Interviewer: The target is the peptide methionine sulfoxide reductase MsrA from Acidobacteriota: MRNPLAFLTLLCFGAAAACSGASAAVTIPSPVVDEARVTTKGERTAVLAGGCFWGIEAVFDHVKGVKSSVSGYSGGTQATAQYDIVSTGTTGHAESVQIVYDPSQVSYGQLLQIFFSVHDPTELNRQGPDDGTQYRTAIFYADEEQKRVAEAYIDQLNRAKVFKQRIVTQIVPLKAFYKAEDYHQDYLVHHPSQPYIVINDLPKVAYVRQQFQQLYK

The starting design is a 93-residue minibinder: MEVPDSAVFLKDGRVVLLELDKKGRLRILVKLLNGKIYFIYPDGTTEEVKPKELMESHPSIKLSPESKELIEEVFSSGLSPKEIREAVKEILE

In silico complex, binder last:
Amino acid sequence: MRNPLAFLTLLCFGAAAACSGASAAVTIPSPVVDEARVTTKGERTAVLAGGCFWGIEAVFDHVKGVKSSVSGYSGGTQATAQYDIVSTGTTGHAESVQIVYDPSQVSYGQLLQIFFSVHDPTELNRQGPDDGTQYRTAIFYADEEQKRVAEAYIDQLNRAKVFKQRIVTQIVPLKAFYKAEDYHQDYLVHHPSQPYIVINDLPKVAYVRQQFQQLYK
Amino acid sequence: MEVPDSAVFLKDGRVVLLELDKKGRLRILVKLLNGKIYFIYPDGTTEEVKPKELMESHPSIKLSPESKELIEEVFSSGLSPKEIREAVKEILE
Repeated sequence: MRNPLAFLTLLCFGAAAACSGASAAVTIPSPVVDEARVTTKGERTAVLAGGCFWGIEAVFDHVKGVKSSVSGYSGGTQATAQYDIVSTGTTGHAESVQIVYDPSQVSYGQLLQIFFSVHDPTELNRQGPDDGTQYRTAIFYADEEQKRVAEAYIDQLNRAKVFKQRIVTQIVPLKAFYKAEDYHQDYLVHHPSQPYIVINDLPKVAYVRQQFQQLYK
Repeated sequence: MEVPDSAVFLKDGRVVLLELDKKGRLRILVKLLNGKIYFIYPDGTTEEVKPKELMESHPSIKLSPESKELIEEVFSSGLSPKEIREAVKEILE
């Protein structure tokens, strides 16, 4: 067998580190506008769509103050809320994650900060390798406060030019969230070596562990 | 969080995976800087990966620490696609 160390050592000496459209070098600022701070334990719900729900679900499983993270569908009807039908890209559904959180431990703005850190919000009707309207970036707001925070944060990120292009994330009312099939729940935990998970989702969880240490669990 | 033995984290946060295809051929699975995911084979063949192809499980490959370091250096170095293909040929032979 050849000695690949000798070959690669020669190649590596001449190369500059290339850090580009990968999200690793992007620092997402804290939201200036956020929901009111509370000290009493409670429960609030956020619904976010950032492409395939497996990785987004796993990210929020690792956030302190998140009580549950559930993969599902929002934007379409109950009749079409099934994986095979949603996968046609014709239903109006986005693959989404419902996040139940304690607002005394984490804020909606902090959830949005993490959300924008772990997906590309400049891709229209796709996310990375996944093409289709079901993979669109979207925020399904439950009330006017969530709408206000989301609009302000997107404006903040666009003004700071955090991304190479403007954010295309939709901000739309949450009408309903439909839990996805049981097989999809906690998918990363059950399939940590599956190639899609390794390439697309392990980096997201690792990023949160590194960049959001105070919120990582 | 478990990381497969055949996976290598790059300094920029991306991951490289070595696996066998359905025919038992060794290949590298990687997301390149253009954001697209590719299979790279020992003969230098490069194929863009479709989402369904990522859903199939393949046999694990155990990597030595030396091989992991080598893969990290190649894919973190900012090499051109041609240079990456040449380096991959050497790794996979």

Where do they meet?

Designer: The binder's strands and first helix cover target Pro129, Trp54 and the largely helical stretch from Gln194 to Ala206. Its later helices meet the target's N-terminal segment. All structures and effects here are computed predictions, judged at the interface, rather than measurements.

Interviewer: We begin with binder Lys31 to Arg, on the third strand, where lysine lies against target Ile199.

Designer: The predicted effect is positive, making this the current lead. The pose shifts and Arg31 hydrogen-bonds to target Asn200, plausibly helped by arginine's longer reach.

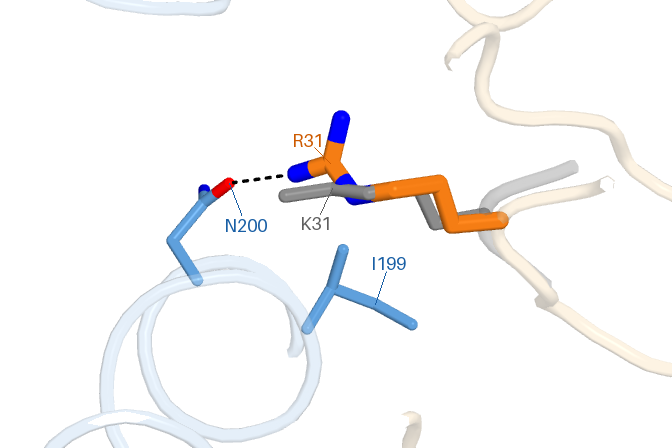
Lys31 to Arg near target Ile199 and Asn200, with the old side chain gray, the new orange and target residues blue. Dashes in these pictures mark polar contacts in a single prediction; the discussion ignores those that don't recur across predictions.

Interviewer: What about Pro51 to Phe, in the first helix? The proline grazes target Pro129.

Designer: A large predicted loss, so proline stays. The binder has no reliable placement, leaving no contacts to explain why.

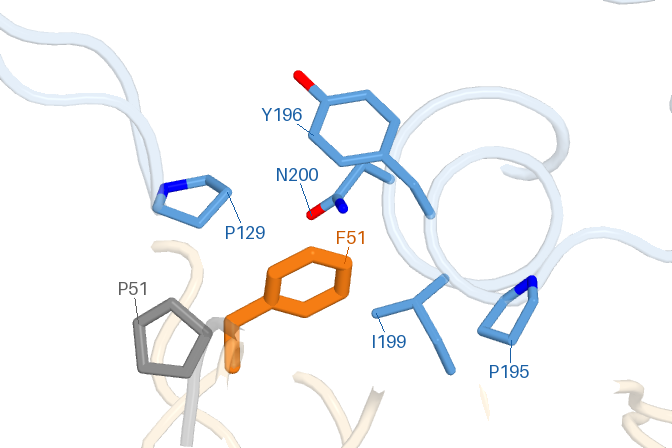
Pro51 to Phe near target Pro129, Tyr196 and Ile199.

Interviewer: Next come Val15 to Trp, Thr45 to Glu and Arg85 to Tyr. Only Val15, on the second strand, has steady contacts, with target Val198 and Pro203.

Designer: Together they bring a predicted gain and are kept. In a shifted pose, Trp15 covers target Leu202, Pro203 and Ala206, Glu45 meets target Arg2, and Tyr85 makes no lasting contact. A broad ring should suit that nonpolar patch, though its contribution isn't isolated.

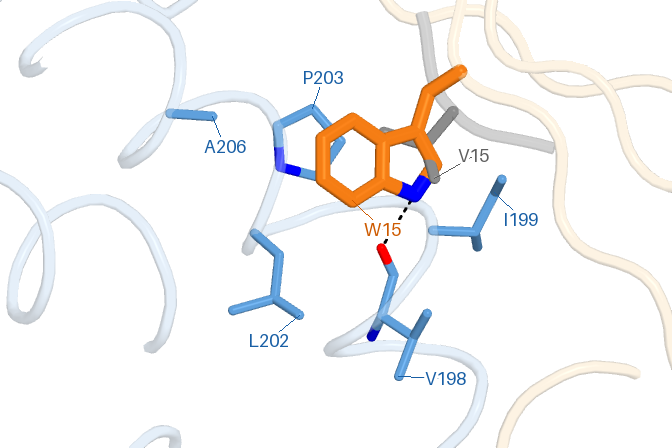
Val15 to Trp among target Val198, Leu202, Pro203 and Ala206.

Interviewer: And Leu79 to Met, a loop residue brushing target Leu11?

Designer: The predicted effect is neutral, and leucine remains. Methionine finds no steady partner, suggesting that light contact matters little.

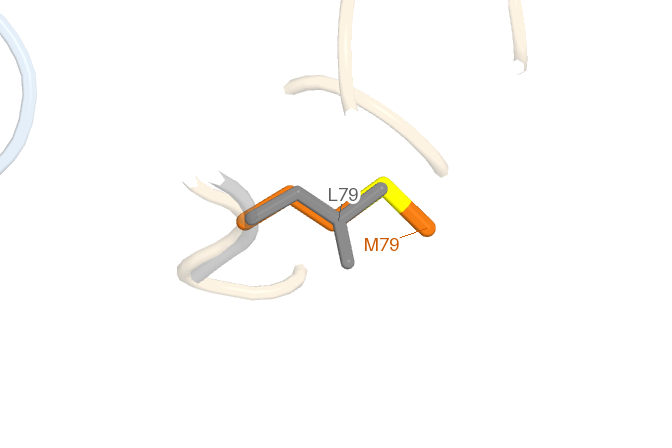
Leu79 to Met, with no target residue close enough to draw.

Interviewer: Now Leu79 to Lys, with Tyr41 to Trp. The fourth strand's tyrosine rests on target Arg2.

Designer: Essentially no predicted difference, so neither is adopted. Trp41 still meets Arg2 and Lys79 holds nothing. Either ring can probably serve there.

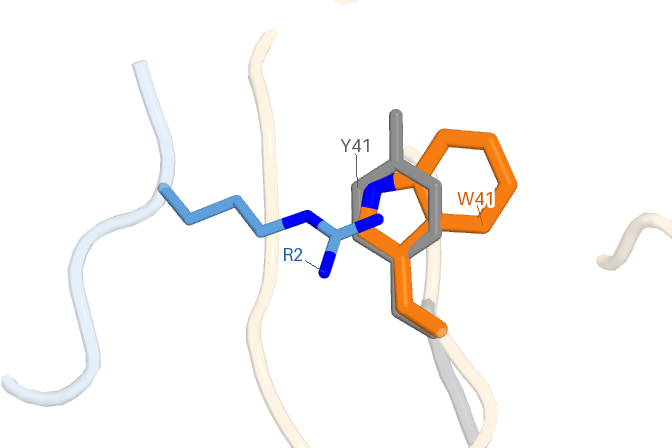
Tyr41 to Trp beside target Arg2.

Interviewer: This round combines Phe39 to Arg with Pro51 to Phe. Phe39 has no steady contact, while Pro51 now sits on target Pro129 and Asp130.

Designer: The pair gives a predicted gain and joins the current lead. Phe51 nestles against target Trp54 and Tyr196, and its backbone hydrogen-bonds to that of target Pro129, which proline, lacking an amide hydrogen, couldn't do as a donor. Binder Lys50 gains a salt bridge to target Asp131, while Arg39 stays out of contact.

The same phenylalanine fares badly in round two, so it seems to depend on context, whether Arg39 or the changes from round three.

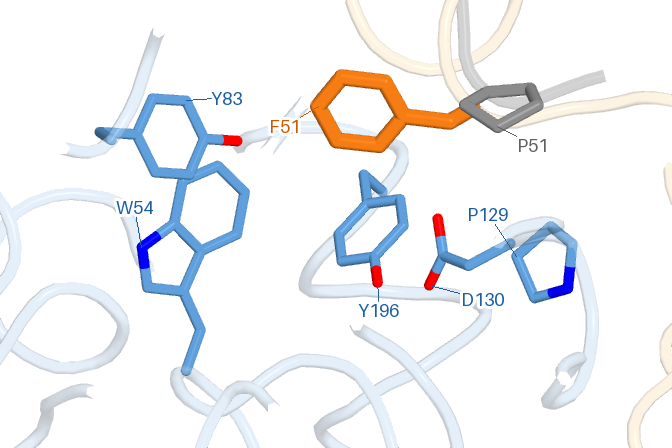
Pro51 to Phe near target Trp54, Pro129, Asp130 and Tyr196.

Interviewer: Take Asp12 to His, Arg14 to Asn and Glu45 to Asp. Loop residue Asp12 skims target Ala24, Arg14 skims target Leu10 and Leu11, and Glu45 lies against target Arg2.

Designer: The predicted effect is strongly negative, and all are dropped. None of the new residues holds a contact, the pose moves, and binder Trp15 loses target Ala206. Aspartate may be too short for Arg2, but any of the three could be responsible.

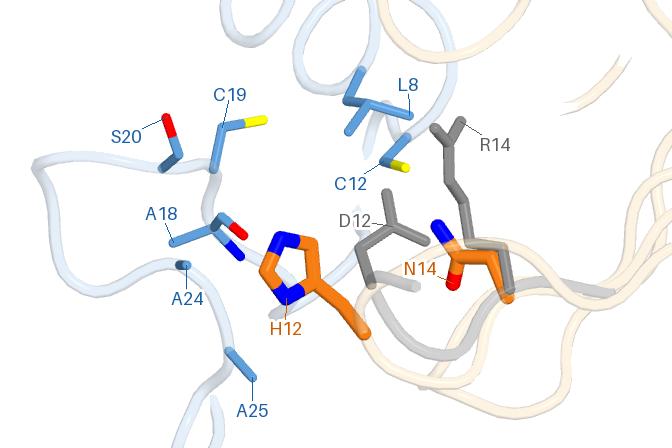
Asp12 to His and Arg14 to Asn near target Ala18 and Ala24, with the old binder laid onto the new pose.

Interviewer: How do Asp43 to Pro and Glu56 to Arg fare? Both are in loops, Asp43 forming a salt bridge with target Arg2 and Glu56 just reaching target Pro195.

Designer: They cause a large predicted loss and are discarded. No dependable pose emerges. Removing the salt bridge or constraining the loop might contribute, as might the charge reversal.

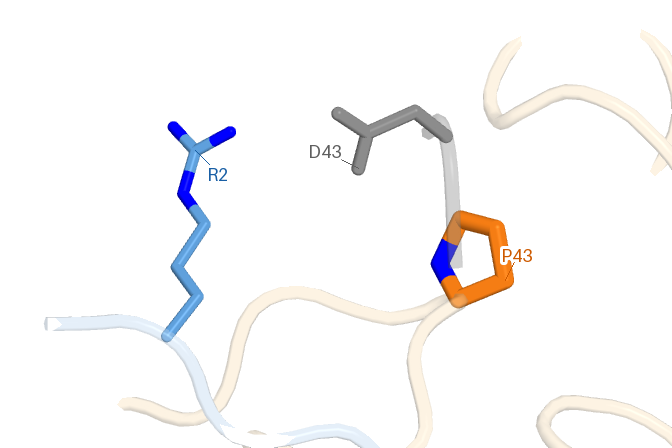
Asp43 to Pro beside target Arg2, with the variant laid onto the earlier pose.

Interviewer: Then Glu45 to Gln, at that Arg2 contact, with Leu54 to Phe. This first-helix leucine touches target Pro129, Tyr196 and Ile199, and makes a backbone hydrogen bond to target Gln194.

Designer: The predicted effect is negative, so the current lead stands. Gln45 lets go of Arg2. Phe54 trades Pro129 for Pro195 and loses the hydrogen bond, while binder Phe51 and Met55 leave target Trp54. The bulkier ring may displace the helix, though the lost charge could matter too.

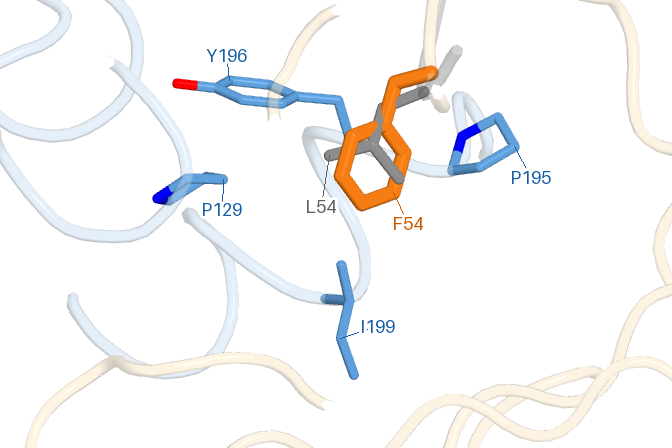
Leu54 to Phe among target Pro129, Pro195, Tyr196 and Ile199.

Interviewer: What of Leu32 to Ile and Asn34 to His? Strand residue Leu32 contacts target Leu10, and loop residue Asn34 is just within reach of target Asp120.

Designer: A predicted loss, and neither is kept. His34 hydrogen-bonds to the backbone of target Phe116 and Ser117 and touches target Phe163. But the pose shifts, Ile32 has no partner, and binder Leu54 loses its bond to target Gln194. The new contacts apparently don't compensate.

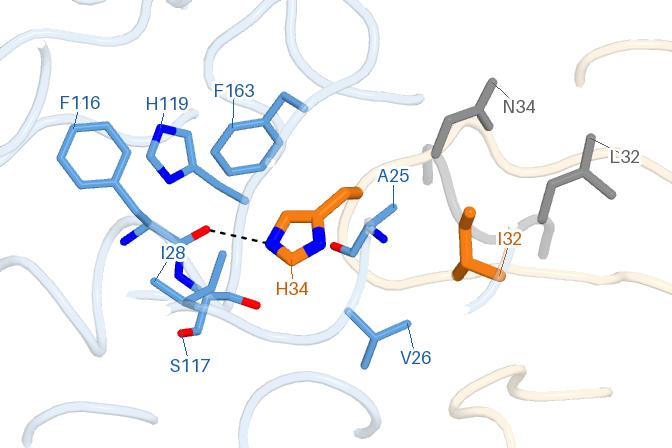
Asn34 to His and Leu32 to Ile near target Phe116, Ser117 and Phe163.

Interviewer: Consider Glu19 to Asp and Glu72 to Asp. Glu19, on the second strand, leans on target Pro195, while Glu72, in the second helix, has no steady contact.

Designer: Here the predicted effect is positive, and both carry forward. Asp19 only grazes Pro195, Asp72 remains unengaged, and a pose shift brings binder Ile37 against target Asn200. These contacts don't clearly explain the gain.

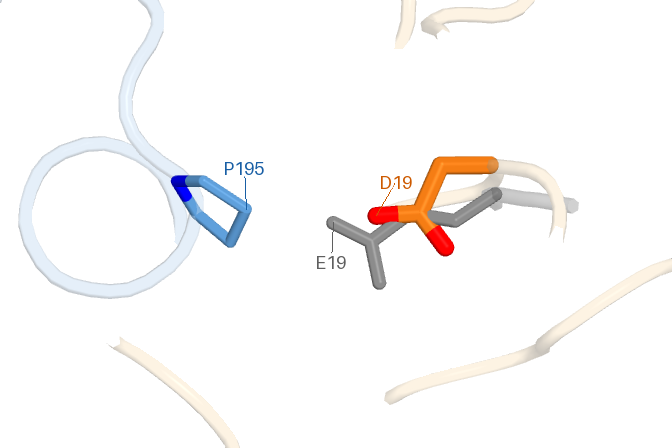
Glu19 to Asp beside target Pro195.

Interviewer: And Leu32 to Met, where leucine now has no regular partner?

Designer: The prediction is about level, so leucine stays. Methionine finds no partner either, which probably explains it.

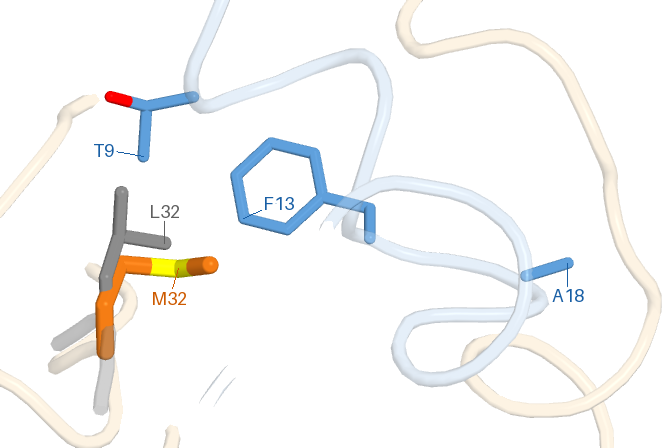
Leu32 to Met near target Thr9, Phe13 and Ala18.

Interviewer: Now Leu29 to Val, Leu54 to Ile and Glu56 to Ala. Both leucines press on target Ile199. Leu54 also touches target Pro129 and Tyr196, bonding to the latter's backbone, and Glu56 brushes target Pro195.

Designer: The predicted loss is large, and the set is rejected. Val29 scarcely reaches Ile199, Ile54 keeps only Ile199, and Ala56 touches nothing. As the pose shifts, binder Phe51 and Met55 lose target Trp54. Side chains that branch next to the backbone may fit these spots less well than leucine.

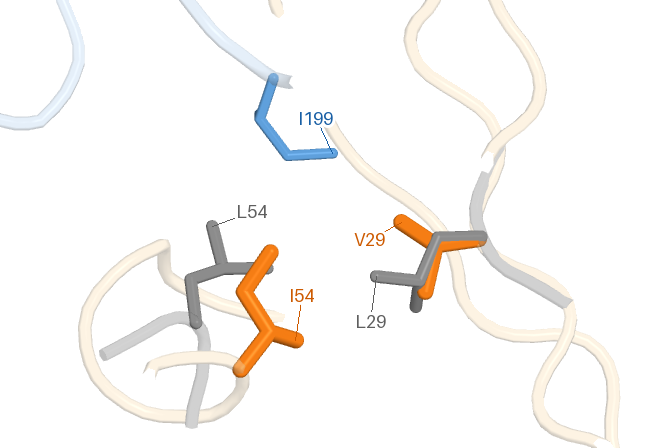
Leu54 to Ile and Leu29 to Val around target Ile199, with the old binder laid onto the new pose.

Interviewer: What happens with Lys50 to Pro, Phe51 to Pro and Ser77 to Lys? Lys50 pairs with target Asp131, Phe51 meets target Trp54, Asp130 and Tyr196, and Ser77 skims target Leu11.

Designer: Their predicted effect is negative, leaving the current lead intact. Pro50 and Lys77 lack contacts, and Pro51 touches only target Pro129 and Asp130. Losing the salt bridge, aromatic packing and backbone bond to Pro129 is the likely cost.

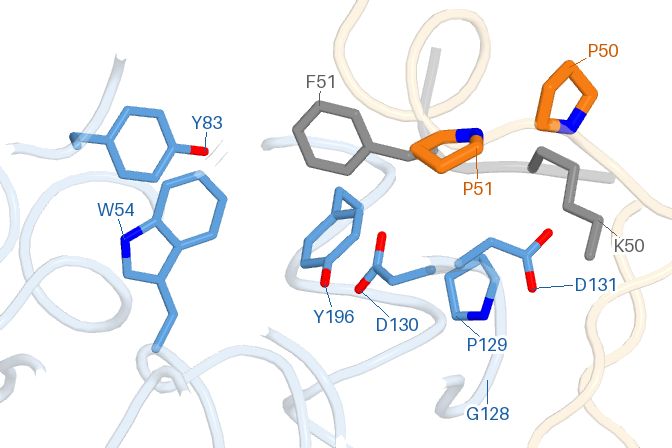
Phe51 to Pro and Lys50 to Pro near target Trp54, Pro129, Asp131 and Tyr196.

Interviewer: Next are Val49 to Phe, His58 to Asn and Ile91 to Pro. Val49 lightly touches target Pro129, Ile91 likewise target Pro4, and His58 has no steady contact.

Designer: A large predicted loss rules them out. The pose is too uncertain to read. Proline could disrupt the binder's third helix, but that is conjecture.

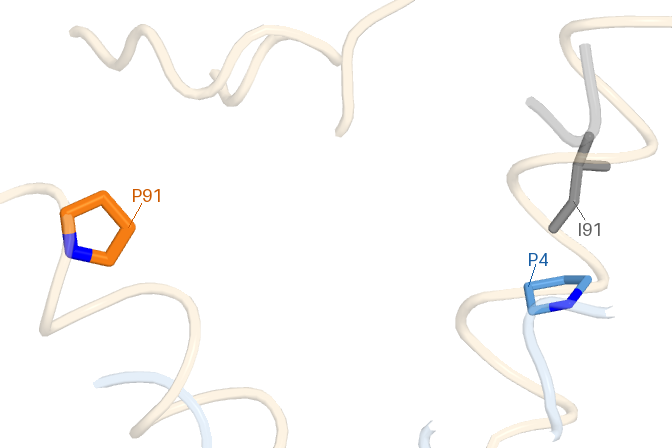
Ile91 to Pro beside target Pro4, with the variant laid onto the earlier pose.

Interviewer: How about Glu90 to Gln, in that same helix, at the fringe of target Arg2?

Designer: Neither gain nor loss is predicted, so glutamate remains. The pose shifts and Gln90 makes no contact, suggesting this charge contributes little here.

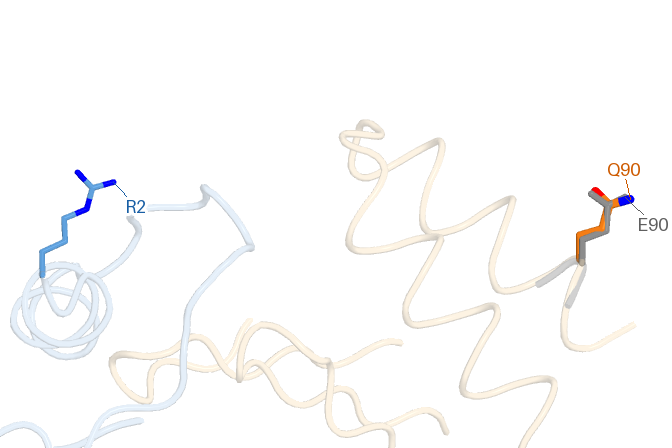
Glu90 to Gln near target Arg2.

Interviewer: And Val49 to His with Met55 to Tyr? Val49 grazes target Pro129, and Met55, in the first helix, fits against target Trp54, Gln194 and Tyr196.

Designer: The predicted effect is strongly negative, and both are dropped. His49 still grazes Pro129, and Tyr55 keeps Trp54 and Tyr196 but not Gln194. Binder Phe51 loses Trp54 and its backbone bond to Pro129. A second ring may crowd it, though histidine could share the blame.

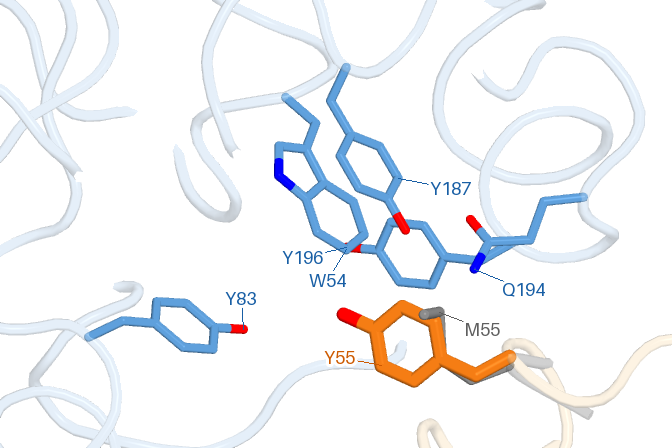
Met55 to Tyr among target Trp54, Gln194 and Tyr196.

Interviewer: Which design comes out best?

Designer: The one from round eleven, a large predicted gain over the start, with a confidently modelled interface: MEVPDSAVFLKDGRWVLLDLDKKGRLRILVRLLNGKIYRIYPDGETEEVKFKELMESHPSIKLSPESKELIDEVFSSGLSPKEIYEAVKEILE

It carries Val15 to Trp, Glu19 to Asp, Lys31 to Arg, Phe39 to Arg, Thr45 to Glu, Pro51 to Phe, Glu72 to Asp and Arg85 to Tyr.

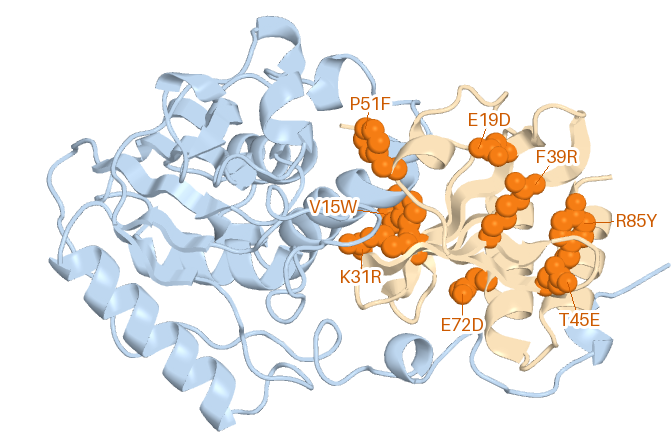
The final complex, with the target pale blue, the binder pale orange and changed side chains as orange spheres.

Interviewer: So what does this target want from a binder?

Designer: The predictions favor nonpolar cover from target Pro195 to Ala206, supplied by binder Trp15, Leu17, Leu29 and Ile37, with Arg31 alongside. Around target Trp54, Pro129 and Tyr196, they favor leucine at binder position 54, flexible methionine at 55 and, in this background, phenylalanine at 51. Binder Lys50 and Glu48 add salt bridges to target Asp131 and Arg126, respectively.

They disfavor sets of changes that reshape binder positions 54 or 55, introduce prolines, or disturb Asp43 and Glu45, which meet target Arg2 in earlier poses. Since those changes come in groups, the individual warnings are tentative.